# Substitutions in an antibody Fv modelled against a phage DUF3127 protein

The binder covered a surface formed mostly by β-strands and their adjoining loops, where charged side chains lie among exposed aromatic rings. This surface belongs to a DUF3127 domain-containing protein from unclassified Caudoviricetes. All structures and binding changes described here were computed, not measured.

Target sequence: MNFSGRIISKAVKEGTTKSGEAYKAVSYVVREEGQQYPQTAVMEVFSKTSNPKPELEVGDFASFDFAMDAQEYQGRWYGKNNAWKVGKSLTTPNEAPKSPTDNPGVNTTTTNVPQADNLPF

Starting Fv: VH: QVQLLESGGGLVQPGRSLRLSCAASGFTLSRHPMHWVRQPPGKGLEWVSGSSIIDWALVYADSVKGRFTISRDSAKNSLHLQMNSLRVEDTALYYCAKEVEILDDNRIYGSLIDIWGQGTMVTVSS VL: AIRMTQSPSSLSASVGDRVTITCRASQSIKYYLNWYQQKPGKAPNLLIYAASDLYSGVPSRFSGSGSGTDFTLTISSLQPEDFATYYCQQNNDYPLTFGGGTKVEIK

A model of the two together, with the target as the first chain:
């Protein structure tokens, strides 16, 4: 499955695999642009030291190849969109933006959730 | 090297306030759930406050709820505990504590601590 | 809050002995139980998580077992460096709670 949009917020979590390898999970809130009824999705990009992934910034326009997945914590299951491939649109002399819309909809710089305090997703 | 260093302890009278600080180095504090754990002299460990891994909700032990406030300062990479209306039974060595999240397949095991500070002593006495 | 009861409160044993410490929860915590070691004057160290999983760098003489309400930490062959106080801690529900501790003394 594929979803493309503007990154309007991001949260970073770090941890350790059972074998002791460090991991990073970056959750991006992604808003469609140029649609009549734009949707918002949360895309999670998982990386390990052995399999690093690029980290994007708020304001980037990106395309995500993902699968629906789930994660268990304390006996409860939480759905997630596991993005296994990410492509950033670069504005360079030789590249066009992937979404040329003039309606950037949500241009919100959120205070880093959950970076500085414990806020809802 | 991952380190936690607590400060702000001291001797205070009942009913007064203290603010504890914990400086983190070697990791980004805002990317991990953090906790405060206390130990009265010669006694066992008691969890005081922390955050939930799932929604980062702030949580408190019943004995401190309404009196203590956990917070963090991402710019300073620090954790804080505001302690109001202090009581004699709040007397303890206060540890800053970093949670570890262990991933096994699609399961995350958290709300356990791998890194502790040295502690800062709080004494509440008239 | 879930009460955690450790037994015994203290014990004495010789180097090479098999040592068993128990922890009981006031209600089921499934496998959400951890064990810590604390040496005098030091902060605790994580030994066992998820009832039976050995934390990285912890010697294999430490093992954990149990589920539900009854849990056991075993040291298969006690070493001089194992003189410490041991705590269980549940992470099934907030507030997180510790047992009262078990002091292990070397004879």
């Amino acid at each position: 499955m594929n979803f493309s949009g503007r990154i309007i917020s991001k949260a970073v979590k770090e941890g350790t695999t059972k074998s002791g390898e460090a991991y990073k999970a970056v959750s991006y809130v992604v808003r469609e642009e140029g649609q009549q009824y734009p949707q918002t999705a949360v895309m999670e990009v998982f990386s390990k030291t052995s399999n690093p992934k690029p980290e994007l910034e708020v304001g980037d326009f990106a395309s995500f190849d993902f699968a629906m997945d789930a994660q268990e914590y304390q006996g409860r299951w939480y759905g997630k969109n596991n993005a296994w491939k990410v492509g950033k649109s670069l504005t360079t002399p030789n590249e066009a933006p992937k979404s040329p819309t003039d309606n950037p909809g949500v241009n919100t710089t959120t205070t880093n959730v959950p970076q500085a305090d414990n806020l809802p997703f | 090297q991952v380190q936690l260093l607590e400060s702000g302890g001291g001797l205070v009278q009942p009913g007064r306030s203290l603010r504890l600080s914990c400086a983190a180095s070697g990791f980004t504090l805002s990317r991990h759930p953090m906790h405060w754990v206390r130990q009265p002299p010669g006694k066992g460990l008691e969890w005081v406050s922390g955050s939930s891994i799932i929604d980062w909700a702030l949580v408190y032990a019943d004995s401190v709820k309404g009196r203590f406030t956990i917070s963090r300062d991402s710019a300073k990479n620090s954790l804080h505990l505001q302690m109001n209306s202090l009581r004699v039974e709040d007397t303890a060595l206060y540890y800053c504590a970093k949670e570890v999240e262990i991933l096994d397949d699609n399961r995350i095991y958290g709300s356990l601590i791998d890194i502790w500070g040295q502690g800062t002593m709080v004494t509440v006495s008239s | 809050a879930i009460r955690m009861t450790q037994s015994p409160s203290s014990l004495s044993a010789s180097v090479g002995d098999r040592v068993t410490i128990t922890c009981r929860a006031s209600q089921s915590i499934k496998y959400y139980l951890n064990w810590y070691q604390q040496k005098p004057g030091k902060a605790p160290n994580l030994l066992i998580y998820a009832a039976s999983d050995l934390y990285s760098g912890v010697p294999s003489r430490f093992s954990g077992s149990g589920s539900g309400t009854d849990f056991t930490l075993t040291i298969s062959s006690l070493q001089p460096e194992d003189f410490a106080t041991y705590y269980c801690q549940q992470n099934n529900d907030y507030p997180l709670t510790f047992g009262g501790g078990t002091k292990v003394e070397i004879k």

Binder residues carry H: or L: for the heavy or light chain, and target residues have no prefix. Numbering is sequential along each chain.

In the starting model, CDR-H3 made backbone hydrogen bonds with T16 and K18 on one side and E72 on the other. CDR-H1 met V12 and E14, CDR-H2 lay against K13, Y73 and Y78, and the light chain reached K18, E72, Q74 and G75. Each mutant was built on and compared with the current lead, initially the starting design.

## H:L103F

H:L103F scored below the starting design. In CDR-H3, phenylalanine kept the leucine's backbone hydrogen bonds to T16 and K18 and its packing against Y23 and F46. The contacts did not explain the result, although a rigid ring may fit this aromatic patch less well than leucine.

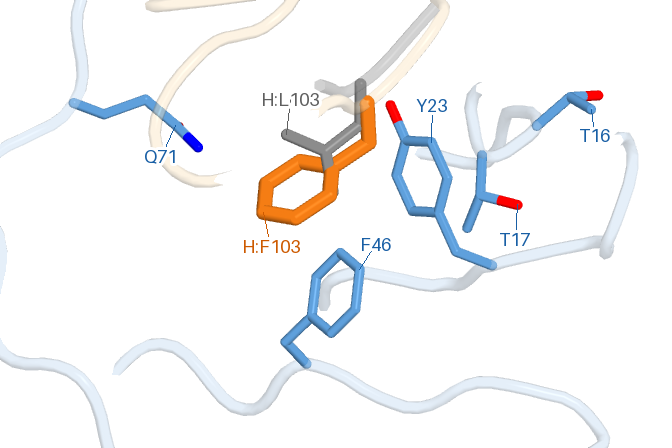
H:L103F near T16, Y23 and F46, with the old side chain gray, the new one orange and target residues blue. These views use one predicted model apiece and draw its polar contacts as dashes; the text follows the consensus of the predictions, so the two can differ.

## H:I102M + H:R107K

H:I102M + H:R107K gave a large predicted loss. In CDR-H3, H:I102 had rested against K18, while H:R107 had lain against W77 and formed a salt bridge with E72. The mutant could not be placed reliably. Lysine keeps the charge but lacks arginine's flat guanidinium group, and methionine is more flexible than isoleucine, so either could have contributed.

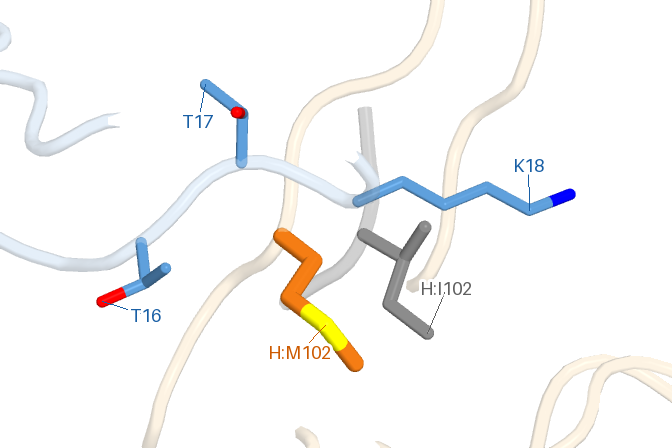
H:I102M beside T16, T17 and K18.

## H:R107Y + L:Y31T

The calculation strongly disfavored H:R107Y + L:Y31T and yielded no dependable complex. Tyrosine could not supply the charge that H:R107 had paired with E72, whereas L:Y31 in CDR-L1 had only grazed that glutamate. The arginine was the likelier source of the loss, though it was not tested alone.

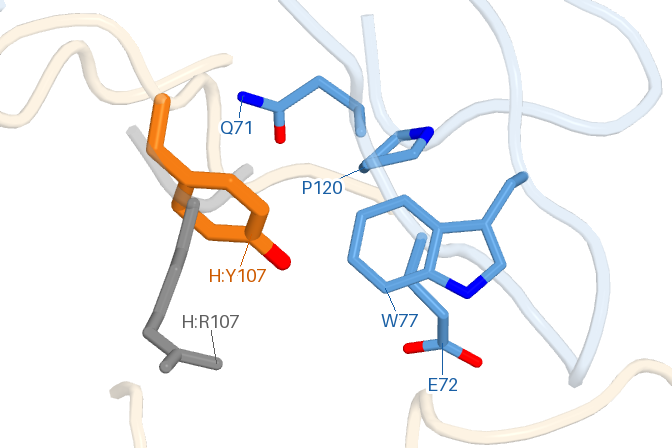
H:R107Y with Q71, E72 and W77.

## H:R31L + H:L58F

H:R31L + H:L58F scored far below the current lead. H:R31 in CDR-H1 had packed against V12 and E14, holding E14 through a backbone hydrogen bond and a salt bridge. H:L58 in CDR-H2 had no stable target contact. Leucine offers the glutamate no polar side-chain partner, but the mutant's pose was too uncertain to confirm that explanation.

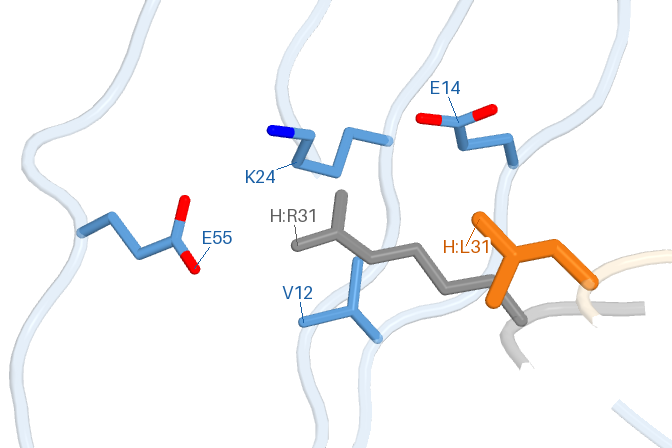
H:R31L near V12, E14 and E55.

## H:R31Q + H:I53V

A large loss was predicted for H:R31Q + H:I53V. Glutamine removed the charge facing E14, and valine shortened a CDR-H2 side chain that had touched Y73. No trustworthy pose emerged, leaving it unclear which substitution mattered.

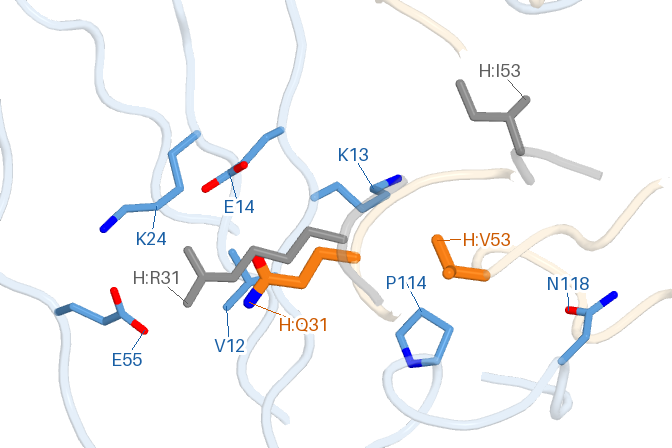
H:R31Q + H:I53V laid onto the earlier design's pose, near V12, K13 and E14.

## H:R31T + H:W56Y

H:R31T + H:W56Y was disfavored by the calculation. Threonine preserved the packing and backbone bond at position 31 and replaced the E14 salt bridge with a hydrogen bond. In CDR-H2, H:W56 had lain against K13, but the tyrosine met D117 instead. H:H32 lost its hydrogen bond to E14, and H:I53 and H:I54 lost contact with Y73 and Y78, respectively. The cost may therefore have been spread over both loops.

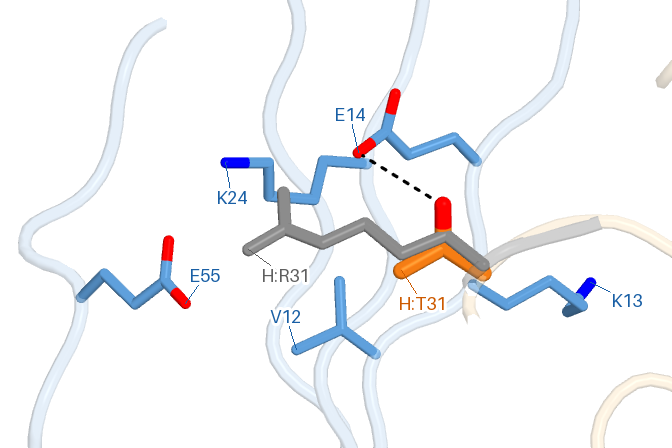
H:R31T with V12, K13 and E14.

## H:R31D + L:Y49L

H:R31D + L:Y49L fell far below the current lead in the calculation, with no reliable pose. Aspartate put a negative charge where arginine had paired with E14, making repulsion plausible. The framework residue L:Y49 had only brushed K18, but its replacement could also have contributed.

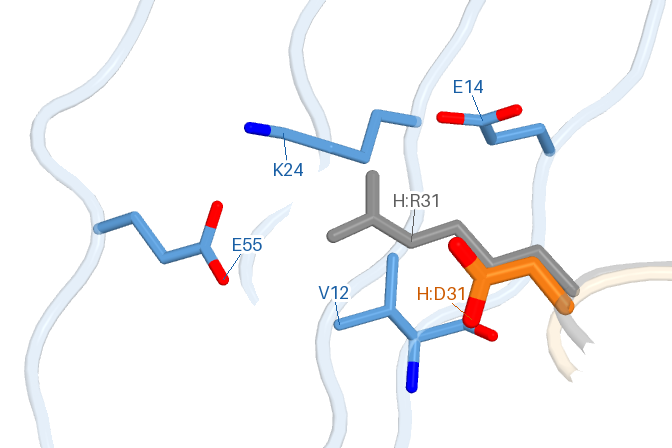
H:R31D laid onto the earlier design's pose, near V12, E14 and E55.

## H:S111A + L:Y94N

H:S111A + L:Y94N produced a predicted gain and became the current lead. In CDR-H3, H:S111 had hydrogen-bonded to Y73, whereas alanine only lightly touched Y73 and Q74. In CDR-L3, asparagine gave up the marginal contact of L:Y94 with Y73. The pose shifted, and H:I53 and H:I54 lost their respective contacts with Y73 and Y78. These losses did not explain the gain, although smaller side chains around Y73 may have let the Fv settle differently.

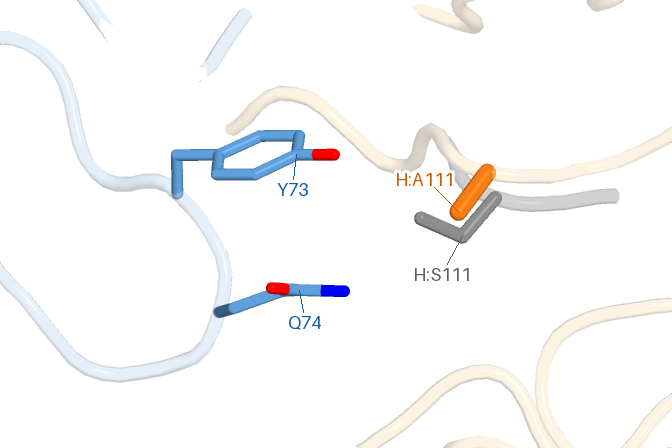
H:S111A beside Y73 and Q74.

## H:R31H

H:R31H scored above the current lead and was carried forward. In the shifted pose, arginine had formed salt bridges with E14 and E55. Histidine gave these up but hydrogen-bonded to E14, keeping the backbone bond and the packing against V12 and E14. H:H32 lost its own hydrogen bond to E14.

This single substitution showed that the model did not require a salt bridge here. A compact polar ring may suit the site, though threonine had made similar contacts in a disfavored double mutant.

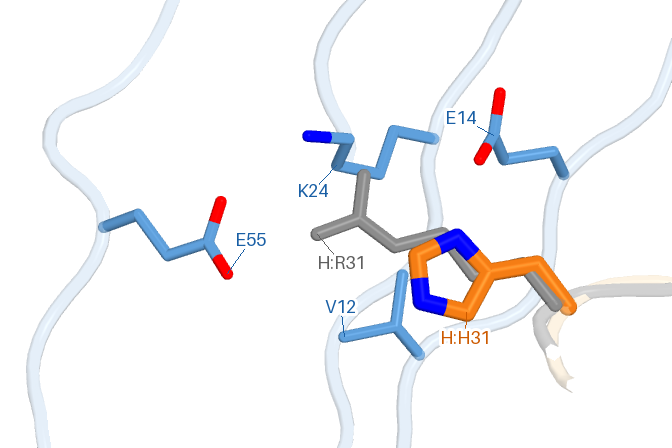
H:R31H with V12, E14 and E55.

## H:L103P + L:Y49R

The calculation returned a large loss for H:L103P + L:Y49R and could not position the mutant with confidence. Proline lacks an amide hydrogen and constrains the backbone, so it probably disturbed the pairing of H:L103 with T16 and K18. Arginine at L:49 also introduced a positive charge near K18.

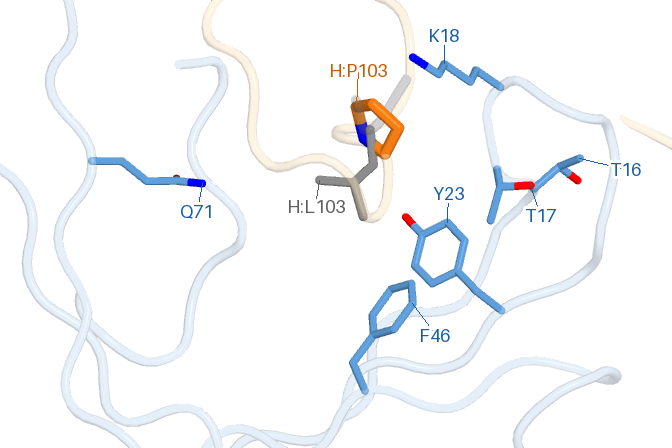
H:L103P among T16, K18, Y23 and F46.

## H:T28H + L:Y49N

H:T28H + L:Y49N was strongly disfavored, and its modelled placement was unreliable. H:T28 in CDR-H1 had made only glancing contact with E14, as had L:Y49 with K18, so the contacts did not account for the effect. Every mutant replacing L:Y49 had fared badly, suggesting a role in supporting nearby loops, but each carried another substitution.

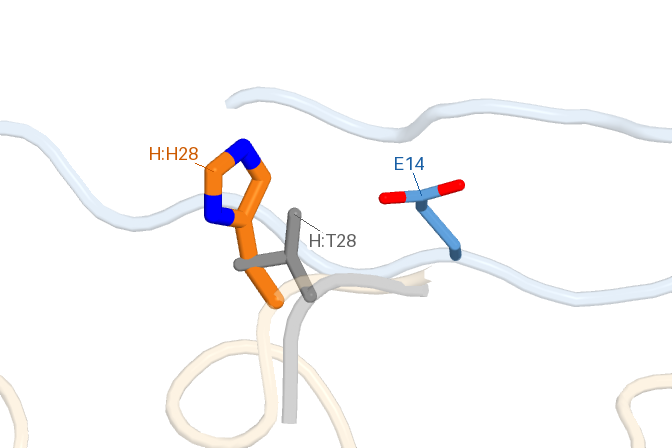
H:T28H laid onto the earlier design's pose, beside E14.

## H:I53Y + H:I102H

H:I53Y + H:I102H scored far below the current lead. H:I53 had by then come to rest against K13, and H:I102 still lay against K18. Both positions received larger, more polar rings, and no credible pose resulted. As with the earlier methionine mutant, losing the branched isoleucine beside K18 was a possible cause.

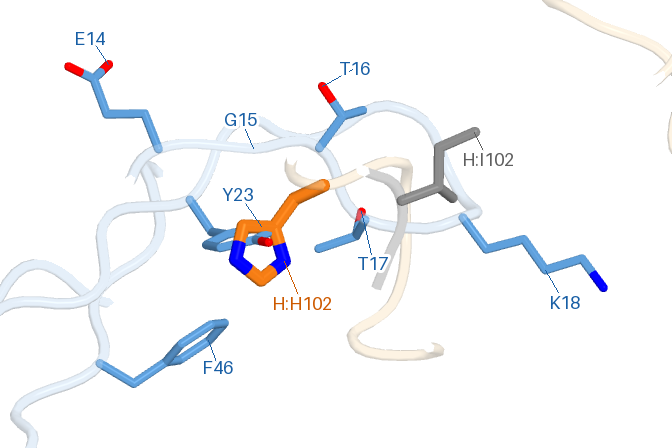
H:I102H laid onto the earlier design's pose, near T16, T17 and K18.

## H:W56G + H:D104E

H:W56G + H:D104E brought a predicted loss. The tryptophan had been touching N118, and glycine made no lasting target contact. In CDR-H3, glutamate retained the aspartate's packing and salt bridge with K18. The pose shifted and H:I54 gained contact with Y73. Removing the large ring was the more apparent cost, though the longer acid could not be excluded.

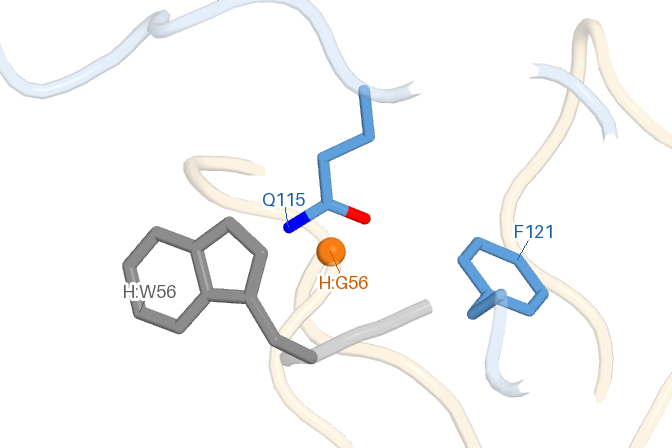
H:W56G near Q115 and F121, with the old binder laid onto the new pose.

## H:L103I + H:N106F

The calculation placed H:L103I + H:N106F far below the current lead. Isoleucine kept the leucine's contacts and added packing against T17. Phenylalanine, also in CDR-H3, kept the asparagine's backbone bond with E72 and contact with W77. The contacts therefore gave no explanation. Branching close to the backbone at H:103, or extra bulk at H:106, may have strained the loop.

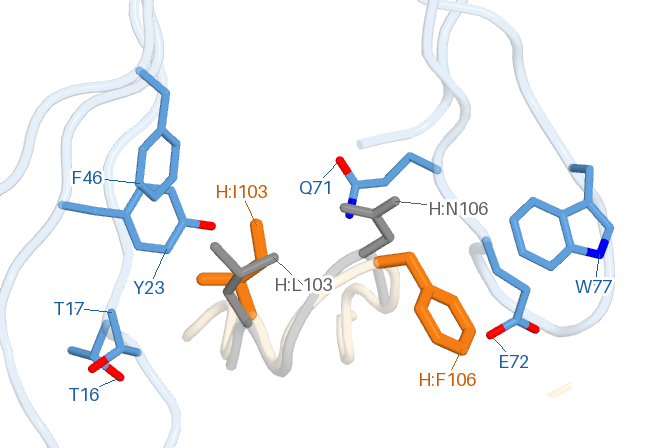
H:L103I + H:N106F with T17, Y23, F46, E72 and W77.

## H:I53Y + L:N92R

H:I53Y + L:N92R was favored by the calculation and became the current lead. Whereas isoleucine had only packed against K13, tyrosine contacted K13 and Y73, hydrogen-bonded to Y23, and bonded to K13 through its backbone. In CDR-L3, arginine replaced a faint contact with Q74 by a hydrogen bond to that residue's backbone. H:I54 gained a backbone bond to K13 and packing against Y73 and Y78, while H:E101 lost a salt bridge with K13.

Neither substitution could be credited alone. The result suggested that H:I102H had been the liability in the earlier H:I53Y mutant, unless the tyrosine depended on L:R92.

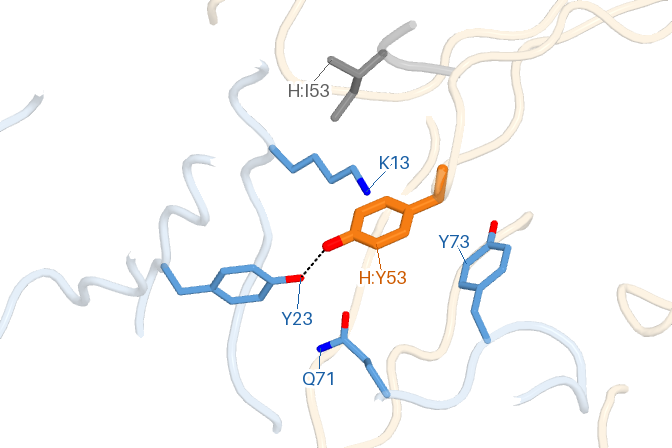
H:I53Y with K13, Y23 and Y73, the old binder laid onto the new pose.

## Final design

The best design carried H:R31H + H:I53Y + H:S111A + L:N92R + L:Y94N. It scored far above the starting design, and its interface was predicted with confidence.

Final Fv: VH: QVQLLESGGGLVQPGRSLRLSCAASGFTLSHHPMHWVRQPPGKGLEWVSGSSYIDWALVYADSVKGRFTISRDSAKNSLHLQMNSLRVEDTALYYCAKEVEILDDNRIYGALIDIWGQGTMVTVSS VL: AIRMTQSPSSLSASVGDRVTITCRASQSIKYYLNWYQQKPGKAPNLLIYAASDLYSGVPSRFSGSGSGTDFTLTISSLQPEDFATYYCQQNRDNPLTFGGGTKVEIK

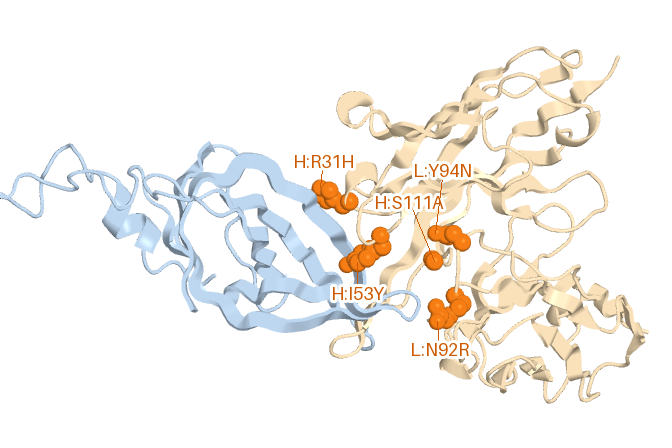
The final complex, with the target pale blue, the binder pale orange and side chains that differ from the start as orange spheres.

## What the predictions favor on this target

The predictions favor a CDR-H3 that pairs its backbone with T16, K18 and E72 through H:E101, H:L103, H:N106 and H:I108. Leucine at H:103 suits Y23 and F46, and arginine at H:107 suits E72 and W77. K18 is met by the aliphatic H:I102 and the acidic H:D104 and L:D53.

Around this core, the calculation favors histidine at H:31 against V12 and E14. It also favors tyrosine at H:53, bridging K13, Y23 and Y73, together with arginine at L:92 reaching the Q74 backbone. The smaller H:A111 and L:N94 are favored as a pair near Y73.

Phenylalanine at H:103 is the clearest choice to avoid. Evidence from double mutants also argues against proline there, an acid at H:31, and replacing H:W56, H:I102, H:R107 or L:Y49, although none of those effects was isolated.